The target is an RNA-binding protein from the Methanomicrobiales, an order of methane-producing archaea, and the sequence here may be just one domain of it. Its site combines strands, neighboring loops and part of a helix, with a mix of hydrophobic and positively charged side chains.

Target sequence: MEKKKKMSDTAYHELKPTIWIGKHGVTDTIIDEIRLQVKTRDAIKIKWLSSIEINPQSIVKDSGTTLLQIRGRTMVIKKKENK

The binder is an antibody Fv, which starts as: VH: QVQLQESGPGLVAPSQSLSITCTVSGFSSTLPDVNWVRQPPGKGLEWLGMILSSGDTDYNSALKSRLSISKDNSKSQVFLKMNSLHTDDTARYYCARDNNGIMAYWGQGTTVTVSS VL: DIVLTQSPASLSASVGETVTITCRASGNVEEFLAWYQQKQGKSPQLLVYYISNLADGVPSRFSGSGSGTQYSLKINSLQPDDFGSYYCQHNYLTDTFGGGTKLEIK

Structure prediction before any mutation:
């Protein structure tokens, strides 16, 4: 069954970041916060410090989410669909 | 919701060591990241260091040689140790949960007086 | 290390006035800047995070702004409960608080 798409690439640009990844990188606390936020939101935007490296695929794997967009120092993700 | 409570010795003599315990509750899975912050009487806030849920630590570089932060996950406790105390170390000591680089939840703090 | 310089160190204002407190960073903190309120004898409380996001329960008369090295906290229409000390904080590379601003009733 096809997933209903509700958000365009333009809408992702306007989404306000709600998680910032700082000097300690992707911590267990950040992964837990991602899991919490995707329960109540269609999509979330994550921003990170320009001086750190992150792996978006590792984030979505560890948080159980789906990667929707990467742009600059931001990524947009949503809860992984199970059914 | 997360709650934190500090417990410390109150009065300590100069040159001795300080030990403060932060007891954390209201978290859903693992002990969260925790910061230590102090405030001398009538002065501002000074970050001392933190311990991540992973156990990794980060310290204020000016104090690093005297500080040690550790934890006991089974007791939901984080520990601050400071060696070679001076009267300048007299302050209210706080633990605070770190949430993405900010501190939304603070303990009430515990006052430590360093005096002969 | 990035140092935060708050100004003014203290100010007096009346209920109903609008005040602005500034925080200048010695380097770019990339929007990782928060504001805390501390009332006499109490623990600090998060007020604003990531420049302009209000923490839960914070009235809309508080607002944060800034970019790069210059940041401000504005309090519109001061209320009696707003008097106390205010601290900016960044966690870019190191965690650092500003020196604080004491807001007193006049």
């Amino acid at each position: 069954m096809e997933k209903k798409k509700k958000m365009s690439d333009t809408a992702y640009h306007e989404l306000k970041p709600t998680i910032w990844i700082g000097k300690h990188g992707v911590t267990d606390t950040i992964i837990d916060e991602i899991r919490l936020q995707v329960k109540t939101r269609d999509a979330i935007k994550i921003k990170w410090l320009s001086s750190i490296e992150i792996n978006p695929q590792s984030i979505v794997k560890d948080s159980g989410t789906t990667l929707l967009q990467i742009r600059g120092r931001t990524m947009v993700i949503k809860k992984k669909e199970n059914k | 919701q997360v709650q934190l409570q500090e417990s410390g010795p109150g009065l300590v003599a100069p040159s001795q060591s300080l030990s403060i315990t932060c007891t954390v509750s209201g978290f859903s899975s693992t002990l969260p990241d925790v910061n230590w912050v102090r405030q001398p009487p009538g002065k501002g806030l000074e970050w001392l260091g933190m311990i991540l849920s992973s156990g990794d630590t980060d310290y204020n570089s000016a104090l690093k040689s005297r500080l040690s932060i550790s934890k006991d996950n089974s007791k939901s406790q984080v520990f601050l140790k400071m060696n070679s105390l001076h009267t300048d170390d007299t302050a209210r000591y706080y633990c605070a949960r770190d949430n993405n680089g900010i501190m939304a939840y603070w303990g009430q703090g515990t006052t430590v007086t360093v005096s002969s | 290390d990035i140092v935060l310089t708050q100004s003014p160190a203290s100010l007096s204002a009346s209920v109903g006035e609008t005040v602005t407190i500034t925080c200048r960073a010695s380097g770019n903190v990339e929007e990782f800047l928060a504001w805390y309120q501390q009332k006499q004898g109490k623990s600090p409380q998060l007020l604003v995070y990531y420049i302009s996001n209000l923490a839960d329960g914070v009235p809309s008369r508080f607002s944060g702004s800034g970019s790069g090295t210059q940041y401000s906290l504005k309090i519109n229409s001061l209320q009696p409960d707003d008097f106390g000390s205010y601290y900016c904080q960044h966690n870019y590379l190191t965690d650092t608080f500003g020196g604080g601003t004491k807001l007193e009733i006049k």

Every structure and outcome described here is a computational prediction, not a measurement. Binder residues carry H: for the heavy chain or L: for the light chain and are numbered sequentially along each, not by an antibody scheme. Target residues have no prefix.

At the outset, the heavy chain meets Lys23, His24, Thr29 and Ile30, while the light chain covers Trp20 to Lys23 and Lys47 to Ser50. Each mutant is made from, and compared with, the baseline, meaning the best design so far.

The first replacement, L:Tyr92Phe, removes the hydroxyl from a CDR-L3 ring that rests against Leu49. Predicted binding is essentially unchanged, and the baseline stays. Phenylalanine rests on the same leucine, which suggests that the hydroxyl adds little here.

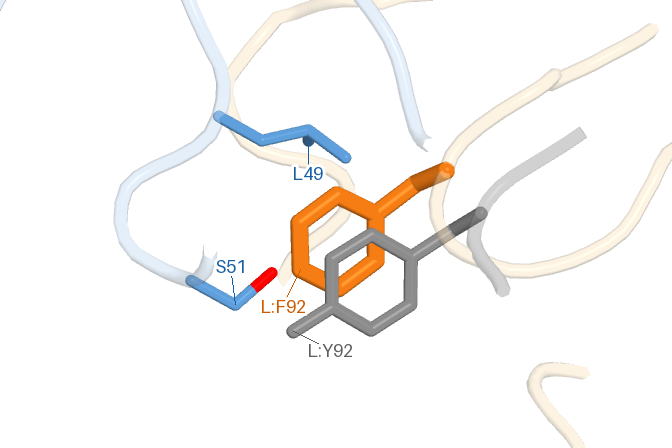
L:Tyr92Phe beside Leu49 and Ser51, with the old side chain in gray, the new one in orange and target residues in blue. Throughout, dashed lines are the polar contacts of just the one model drawn; the text goes by what most predictions agree on, which may be fewer bonds.

In CDR-L1, L:Phe32Ile replaces a ring that touches Trp20, Ile21, Gly22, Trp48 and Leu49. By the model, the mutant is about as likely to bind, and it is not kept. Isoleucine reaches only Trp20 and Leu49, so those two may supply most of the useful hydrophobic contact.

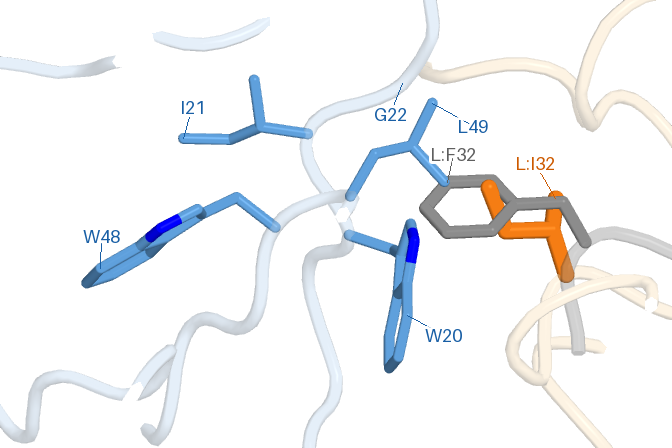
L:Phe32Ile with the target's Trp20, Ile21, Gly22, Trp48 and Leu49.

H:Asp33Leu changes a CDR-H1 residue that hydrogen bonds to Thr29. This is predicted to diminish binding. The model cannot place the mutant with confidence, but leucine has no way to make that side-chain bond, a plausible cause of the loss.

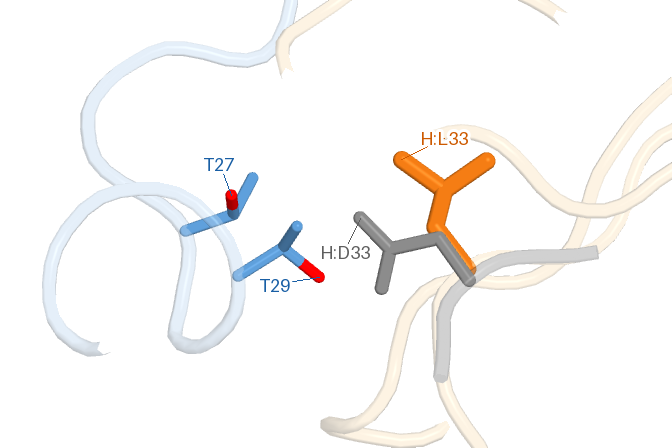
H:Asp33Leu near the target's Thr27 and Thr29.

H:Asp58, in CDR-H2, forms a salt bridge with Lys23 and both hydrogen bonds to and lies against His24. The replacement H:Asp58Trp is predicted to destabilize the complex. No reliable pose emerges, though a bulky, neutral ring seems a poor substitute for a small acid next to lysine.

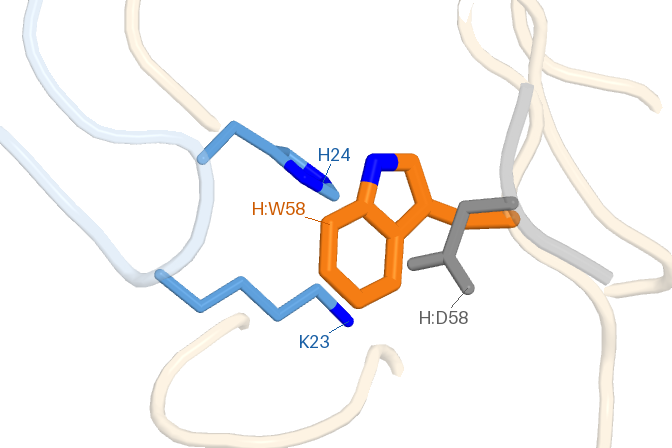
H:Asp58Trp with the target's Lys23 and His24.

L:Thr94Tyr enlarges a CDR-L3 residue that only grazes Lys23. The model sees no real change in binding, so the baseline stands. The tyrosine does settle against His24, but an extra contact need not bring a net gain.

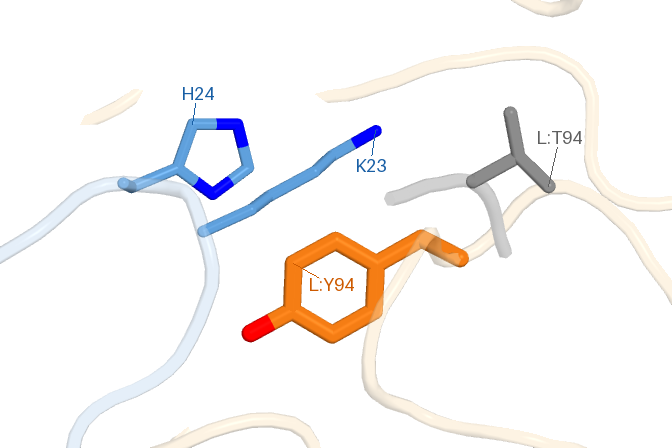
L:Thr94Tyr near Lys23 and His24, with the old binder laid onto the new pose.

H:Ser53Tyr puts a ring on CDR-H2 where the serine has no consistent contact with the target. The mutant is less likely to bind, by the model. Its pose is uncertain and the contacts offer no explanation, although the loop may lack room for a large side chain.

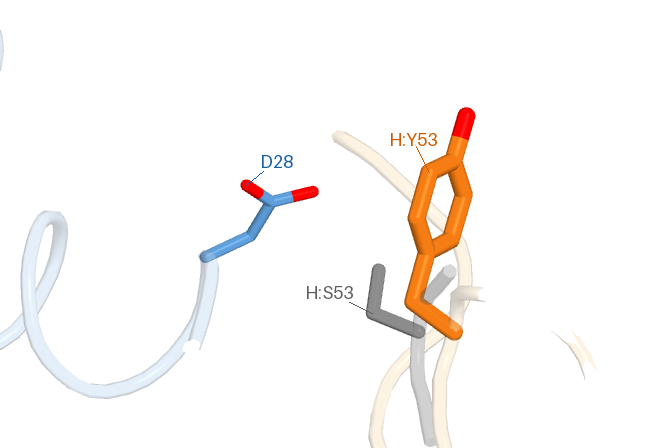
H:Ser53Tyr near the target's Asp28.

L:Leu93Asp adds a negative charge to CDR-L3, at a residue that hydrogen bonds to Lys23 through its own backbone. It is predicted to boost binding and becomes the baseline. The backbone bond persists and no new contact appears. Longer-range attraction to the positive lysine is a possible reason.

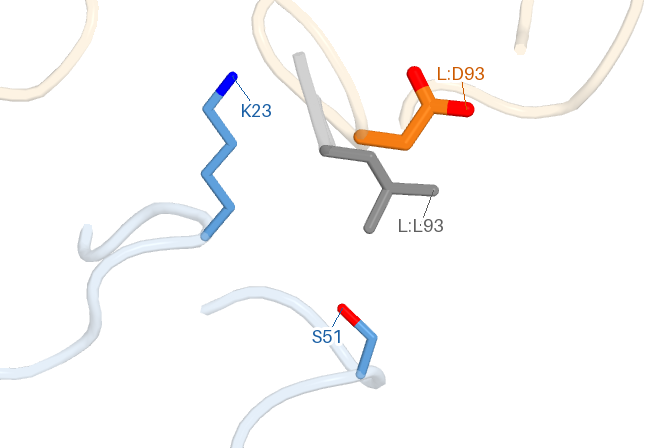
L:Leu93Asp with the target's Lys23 and Ser51.

Back in CDR-H2, H:Leu52Ile reshapes a side chain that leans on His24. Binding is predicted to diminish. Isoleucine still meets His24, and L:Tyr49 even gains contact with Thr18, so the contacts do not account for the drop. Branching closer to the backbone may fit less well.

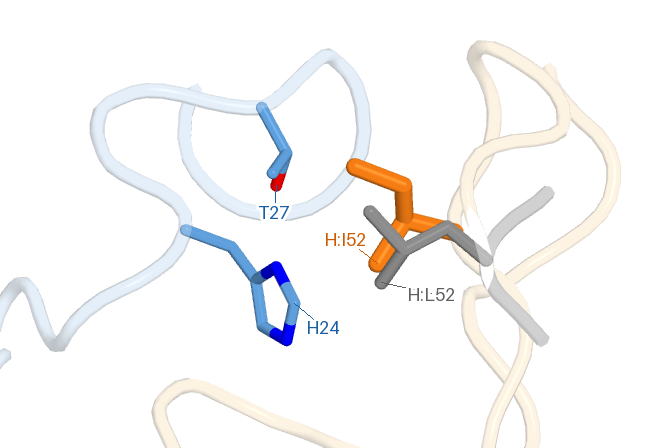
H:Leu52Ile beside the target's His24 and Thr27.

H:Leu52Asn swaps the same leucine on His24 for a polar residue of similar shape. The complex is predicted to be destabilized, and the leucine stays. There is no trustworthy pose to inspect, but the two mutants together suggest that both leucine's shape and its hydrophobicity matter.

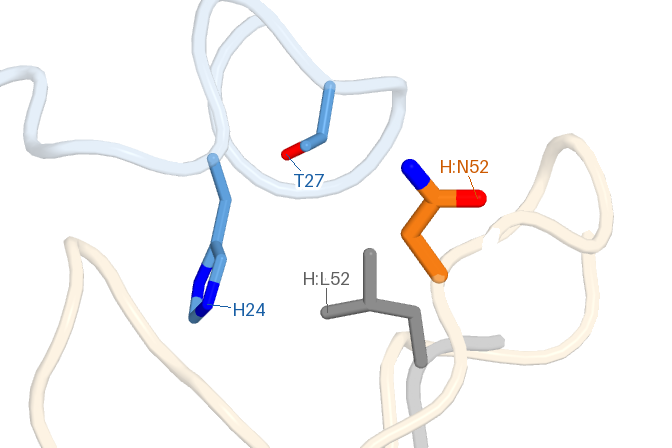
H:Leu52Asn beside the target's His24 and Thr27.

L:Phe32Tyr adds a hydroxyl to the ring that sits among Trp20, Ile21, Gly22, Trp48 and Leu49. This mutant is predicted to stabilize the complex and is carried forward. Tyrosine keeps all those contacts and adds hydrogen bonds to the backbone of Ile21, Lys47 and Leu49, probably anchoring the ring. Elsewhere, H:Asn100 gains bonds to the backbone of Thr18 and Trp20, while L:Asp93 loses its bond to Lys23.

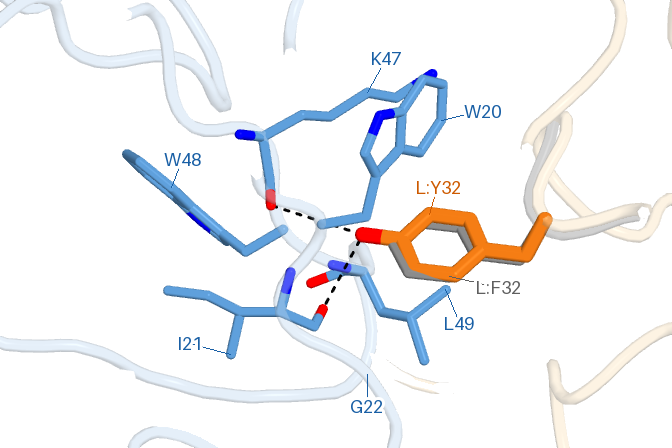
L:Phe32Tyr among the target's Trp20, Ile21, Gly22, Lys47, Trp48 and Leu49.

H:Gly101Thr gives a side chain to a CDR-H3 position with no lasting target contact. The model finds the mutant more likely to bind, making it the new baseline. Threonine just brushes Trp20 and Gly22, while L:Glu30 gains contact with Ser50 and L:Tyr32 loses Gly22. With so little direct contact, the benefit may come from stiffening the loop.

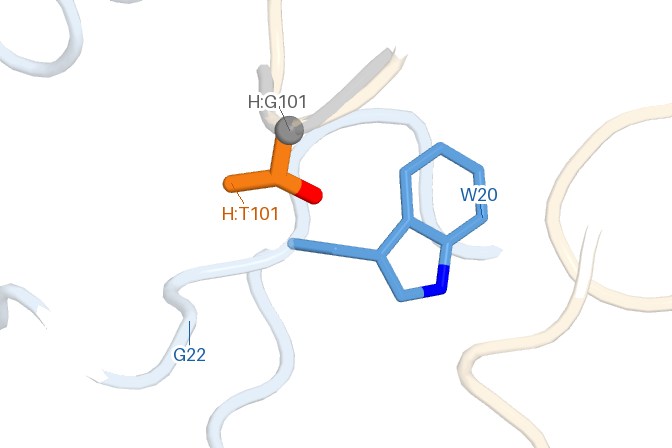
H:Gly101Thr near the target's Trp20 and Gly22.

Next door, H:Asn100Gly removes the side chain from the residue bonded to the backbone of Thr18 and Trp20. Predicted binding diminishes sharply. Glycine makes only glancing contact with Thr29 and Ile30. H:Thr101 now lies against Trp20 and L:Asn53 bonds to the backbone of Pro17, but these apparently cannot make up for the lost bonds and a looser loop.

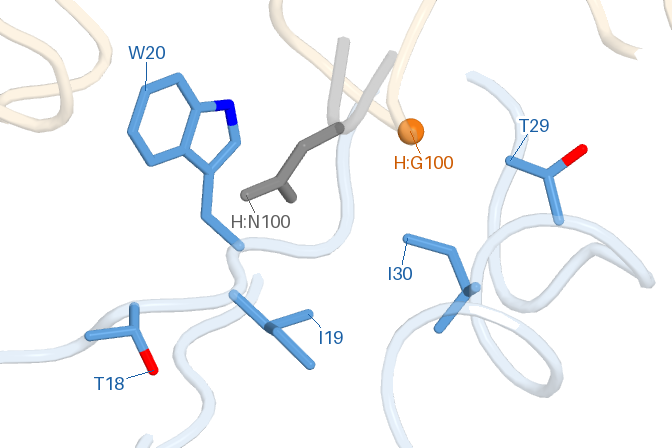
H:Asn100Gly with the target's Thr18, Ile19, Trp20, Thr29 and Ile30.

H:Met50Asp places an acid where a CDR-H2 methionine presses on His24. Predicted stability holds about level, and the baseline is retained. The aspartate hydrogen bonds to His24, but H:Asp58 loses its own hold on that residue. It looks like one partner traded for another, and a few added contacts around Trp20 and Gly22 do not tip the balance.

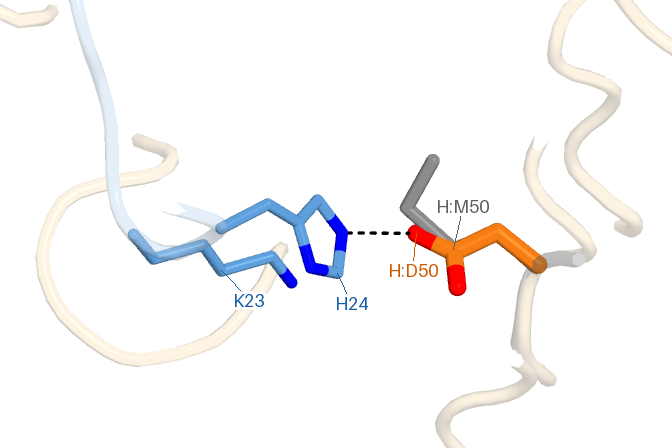
H:Met50Asp with the target's Lys23 and His24.

L:Tyr32Trp enlarges the ring that touches Trp20, Ile21, Trp48 and Leu49 and makes three bonds to the target backbone. By the model, this mutant is less likely to bind. Tryptophan touches more residues, adding Gly22 and Lys47, but makes none of those bonds, which probably outweighs the extra surface. Also lost are the L:Asp95 salt bridge to Lys23 and the packing of L:Glu30 on Ser50 and L:Tyr49 on Trp20.

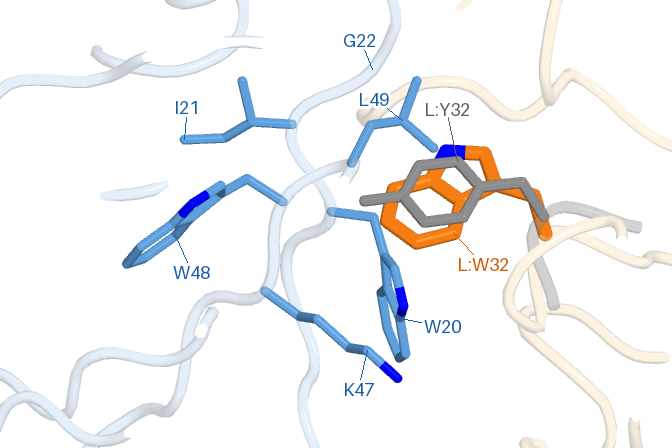
L:Tyr32Trp among the target's Trp20, Ile21, Gly22, Lys47, Trp48 and Leu49.

H:Asp58Asn keeps the size but removes the charge of the acid that engages Lys23 and His24. The predicted destabilization is large. Asparagine still lies against His24, but the salt bridge and hydrogen bond are both gone. H:Asn100 picks up Ile19 and L:Glu30 loses its packing on Ser50, yet the missing charge is the likeliest cause.

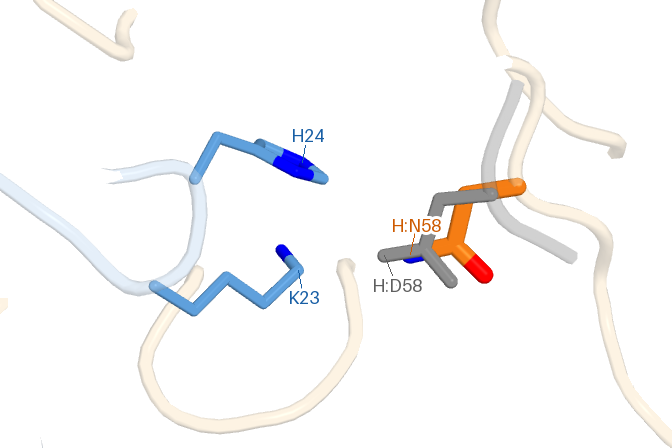
H:Asp58Asn with the target's Lys23 and His24.

In CDR-L2, L:Tyr50Trp widens a ring that rests on Trp20. It is predicted to boost binding and joins the baseline. The indole spans both Thr18 and Trp20, and its broader face likely covers this patch better. H:Thr101 and L:Glu31 also close in on Trp20 as L:Tyr49 lets go, and H:Asn99 gains a hydrogen bond to Glu33.

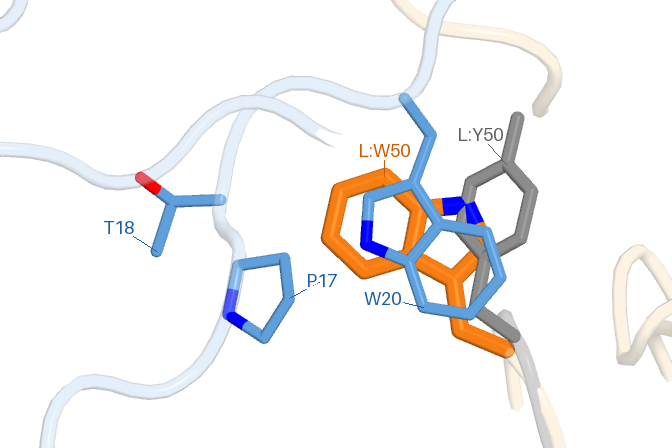
L:Tyr50Trp near the target's Pro17, Thr18 and Trp20.

H:Asp58Glu lengthens the acid paired with Lys23 and His24 by one carbon. The mutant is less likely to bind, by the model. Glutamate keeps the salt bridge and hydrogen bond and lies against both residues, but H:Asn99 loses Glu33 and H:Thr101 loses its packing on Trp20. The extra length may nudge the heavy chain out of position, so charge alone seems insufficient.

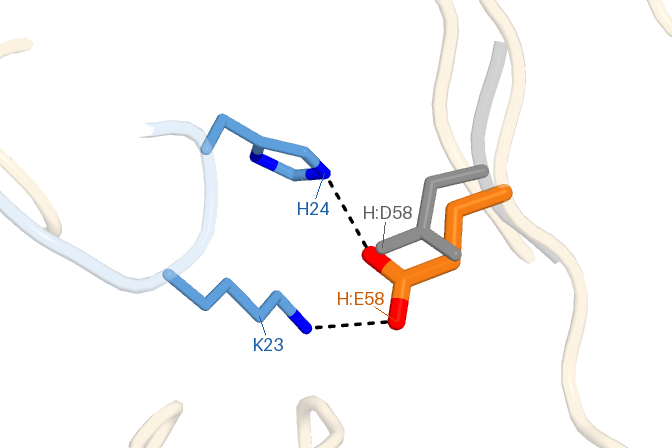
H:Asp58Glu with the target's Lys23 and His24.

L:Tyr32Phe takes the hydroxyl off a ring that now touches Trp20, Ile21 and Leu49 and bonds to the backbone of the latter two. Binding is predicted to diminish greatly. Phenylalanine keeps the packing and adds Gly22 and Trp48, but the hydrogen bonds vanish and H:Thr101 slips off Trp20. This supports the hydroxyl as the source of tyrosine's advantage.

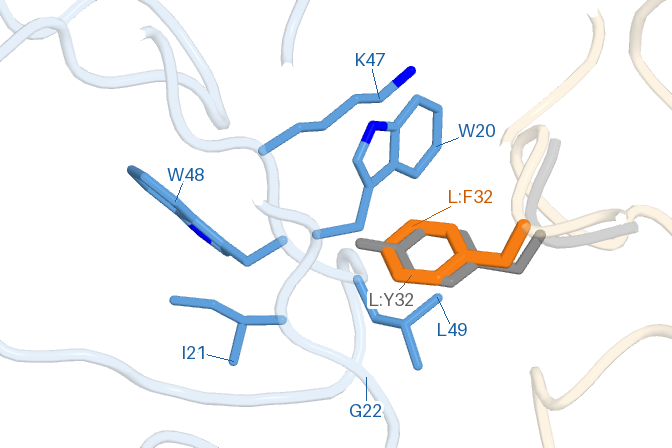
L:Tyr32Phe among the target's Trp20, Ile21, Gly22, Lys47, Trp48 and Leu49.

The best design overall carries L:Leu93Asp, L:Phe32Tyr, H:Gly101Thr and L:Tyr50Trp. By the model, it is far more likely to bind than the starting antibody, and its interface is predicted with confidence.

Its sequence is: VH: QVQLQESGPGLVAPSQSLSITCTVSGFSSTLPDVNWVRQPPGKGLEWLGMILSSGDTDYNSALKSRLSISKDNSKSQVFLKMNSLHTDDTARYYCARDNNTIMAYWGQGTTVTVSS VL: DIVLTQSPASLSASVGETVTITCRASGNVEEYLAWYQQKQGKSPQLLVYWISNLADGVPSRFSGSGSGTQYSLKINSLQPDDFGSYYCQHNYDTDTFGGGTKLEIK

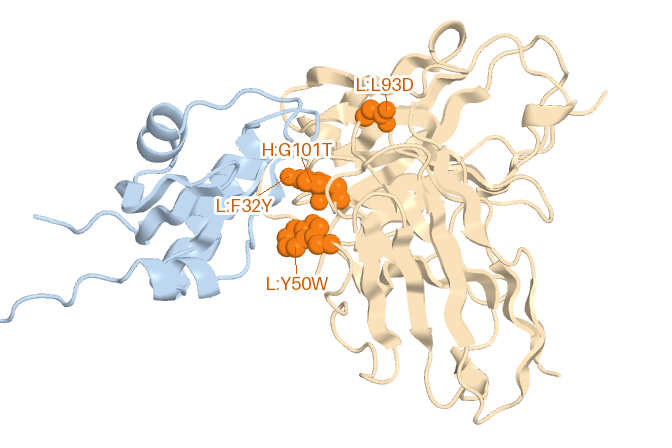
The whole final complex, with the target in pale blue, the binder in pale orange and side chains that differ from the start as orange spheres.

Against this target, the predictions favor covering Trp20 and Leu49 while hydrogen bonding to the backbone around them. Tyrosine at L:32 does both, asparagine at H:100 bonds to the backbone of Thr18 and Trp20, and tryptophan at L:50 and threonine at H:101 add packing on Trp20. Either tyrosine or phenylalanine serves at L:92.

They also favor acids near the target's positive charges. H:58 wants aspartate specifically, and aspartate beats leucine at L:93. In the final model, L:Asp95 also pairs with Lys23, L:Glu31 with Lys47 and L:Glu30 with Arg73, though those positions are untested. Leucine is preferred at H:52 against His24, and aspartate at H:33 against Thr29.

The changes to avoid, by the model, are neutralizing or lengthening H:Asp58, putting glycine at H:100, adding a bulky ring at H:53, and giving up the hydroxyl at L:32, even for a ring that touches more of the target.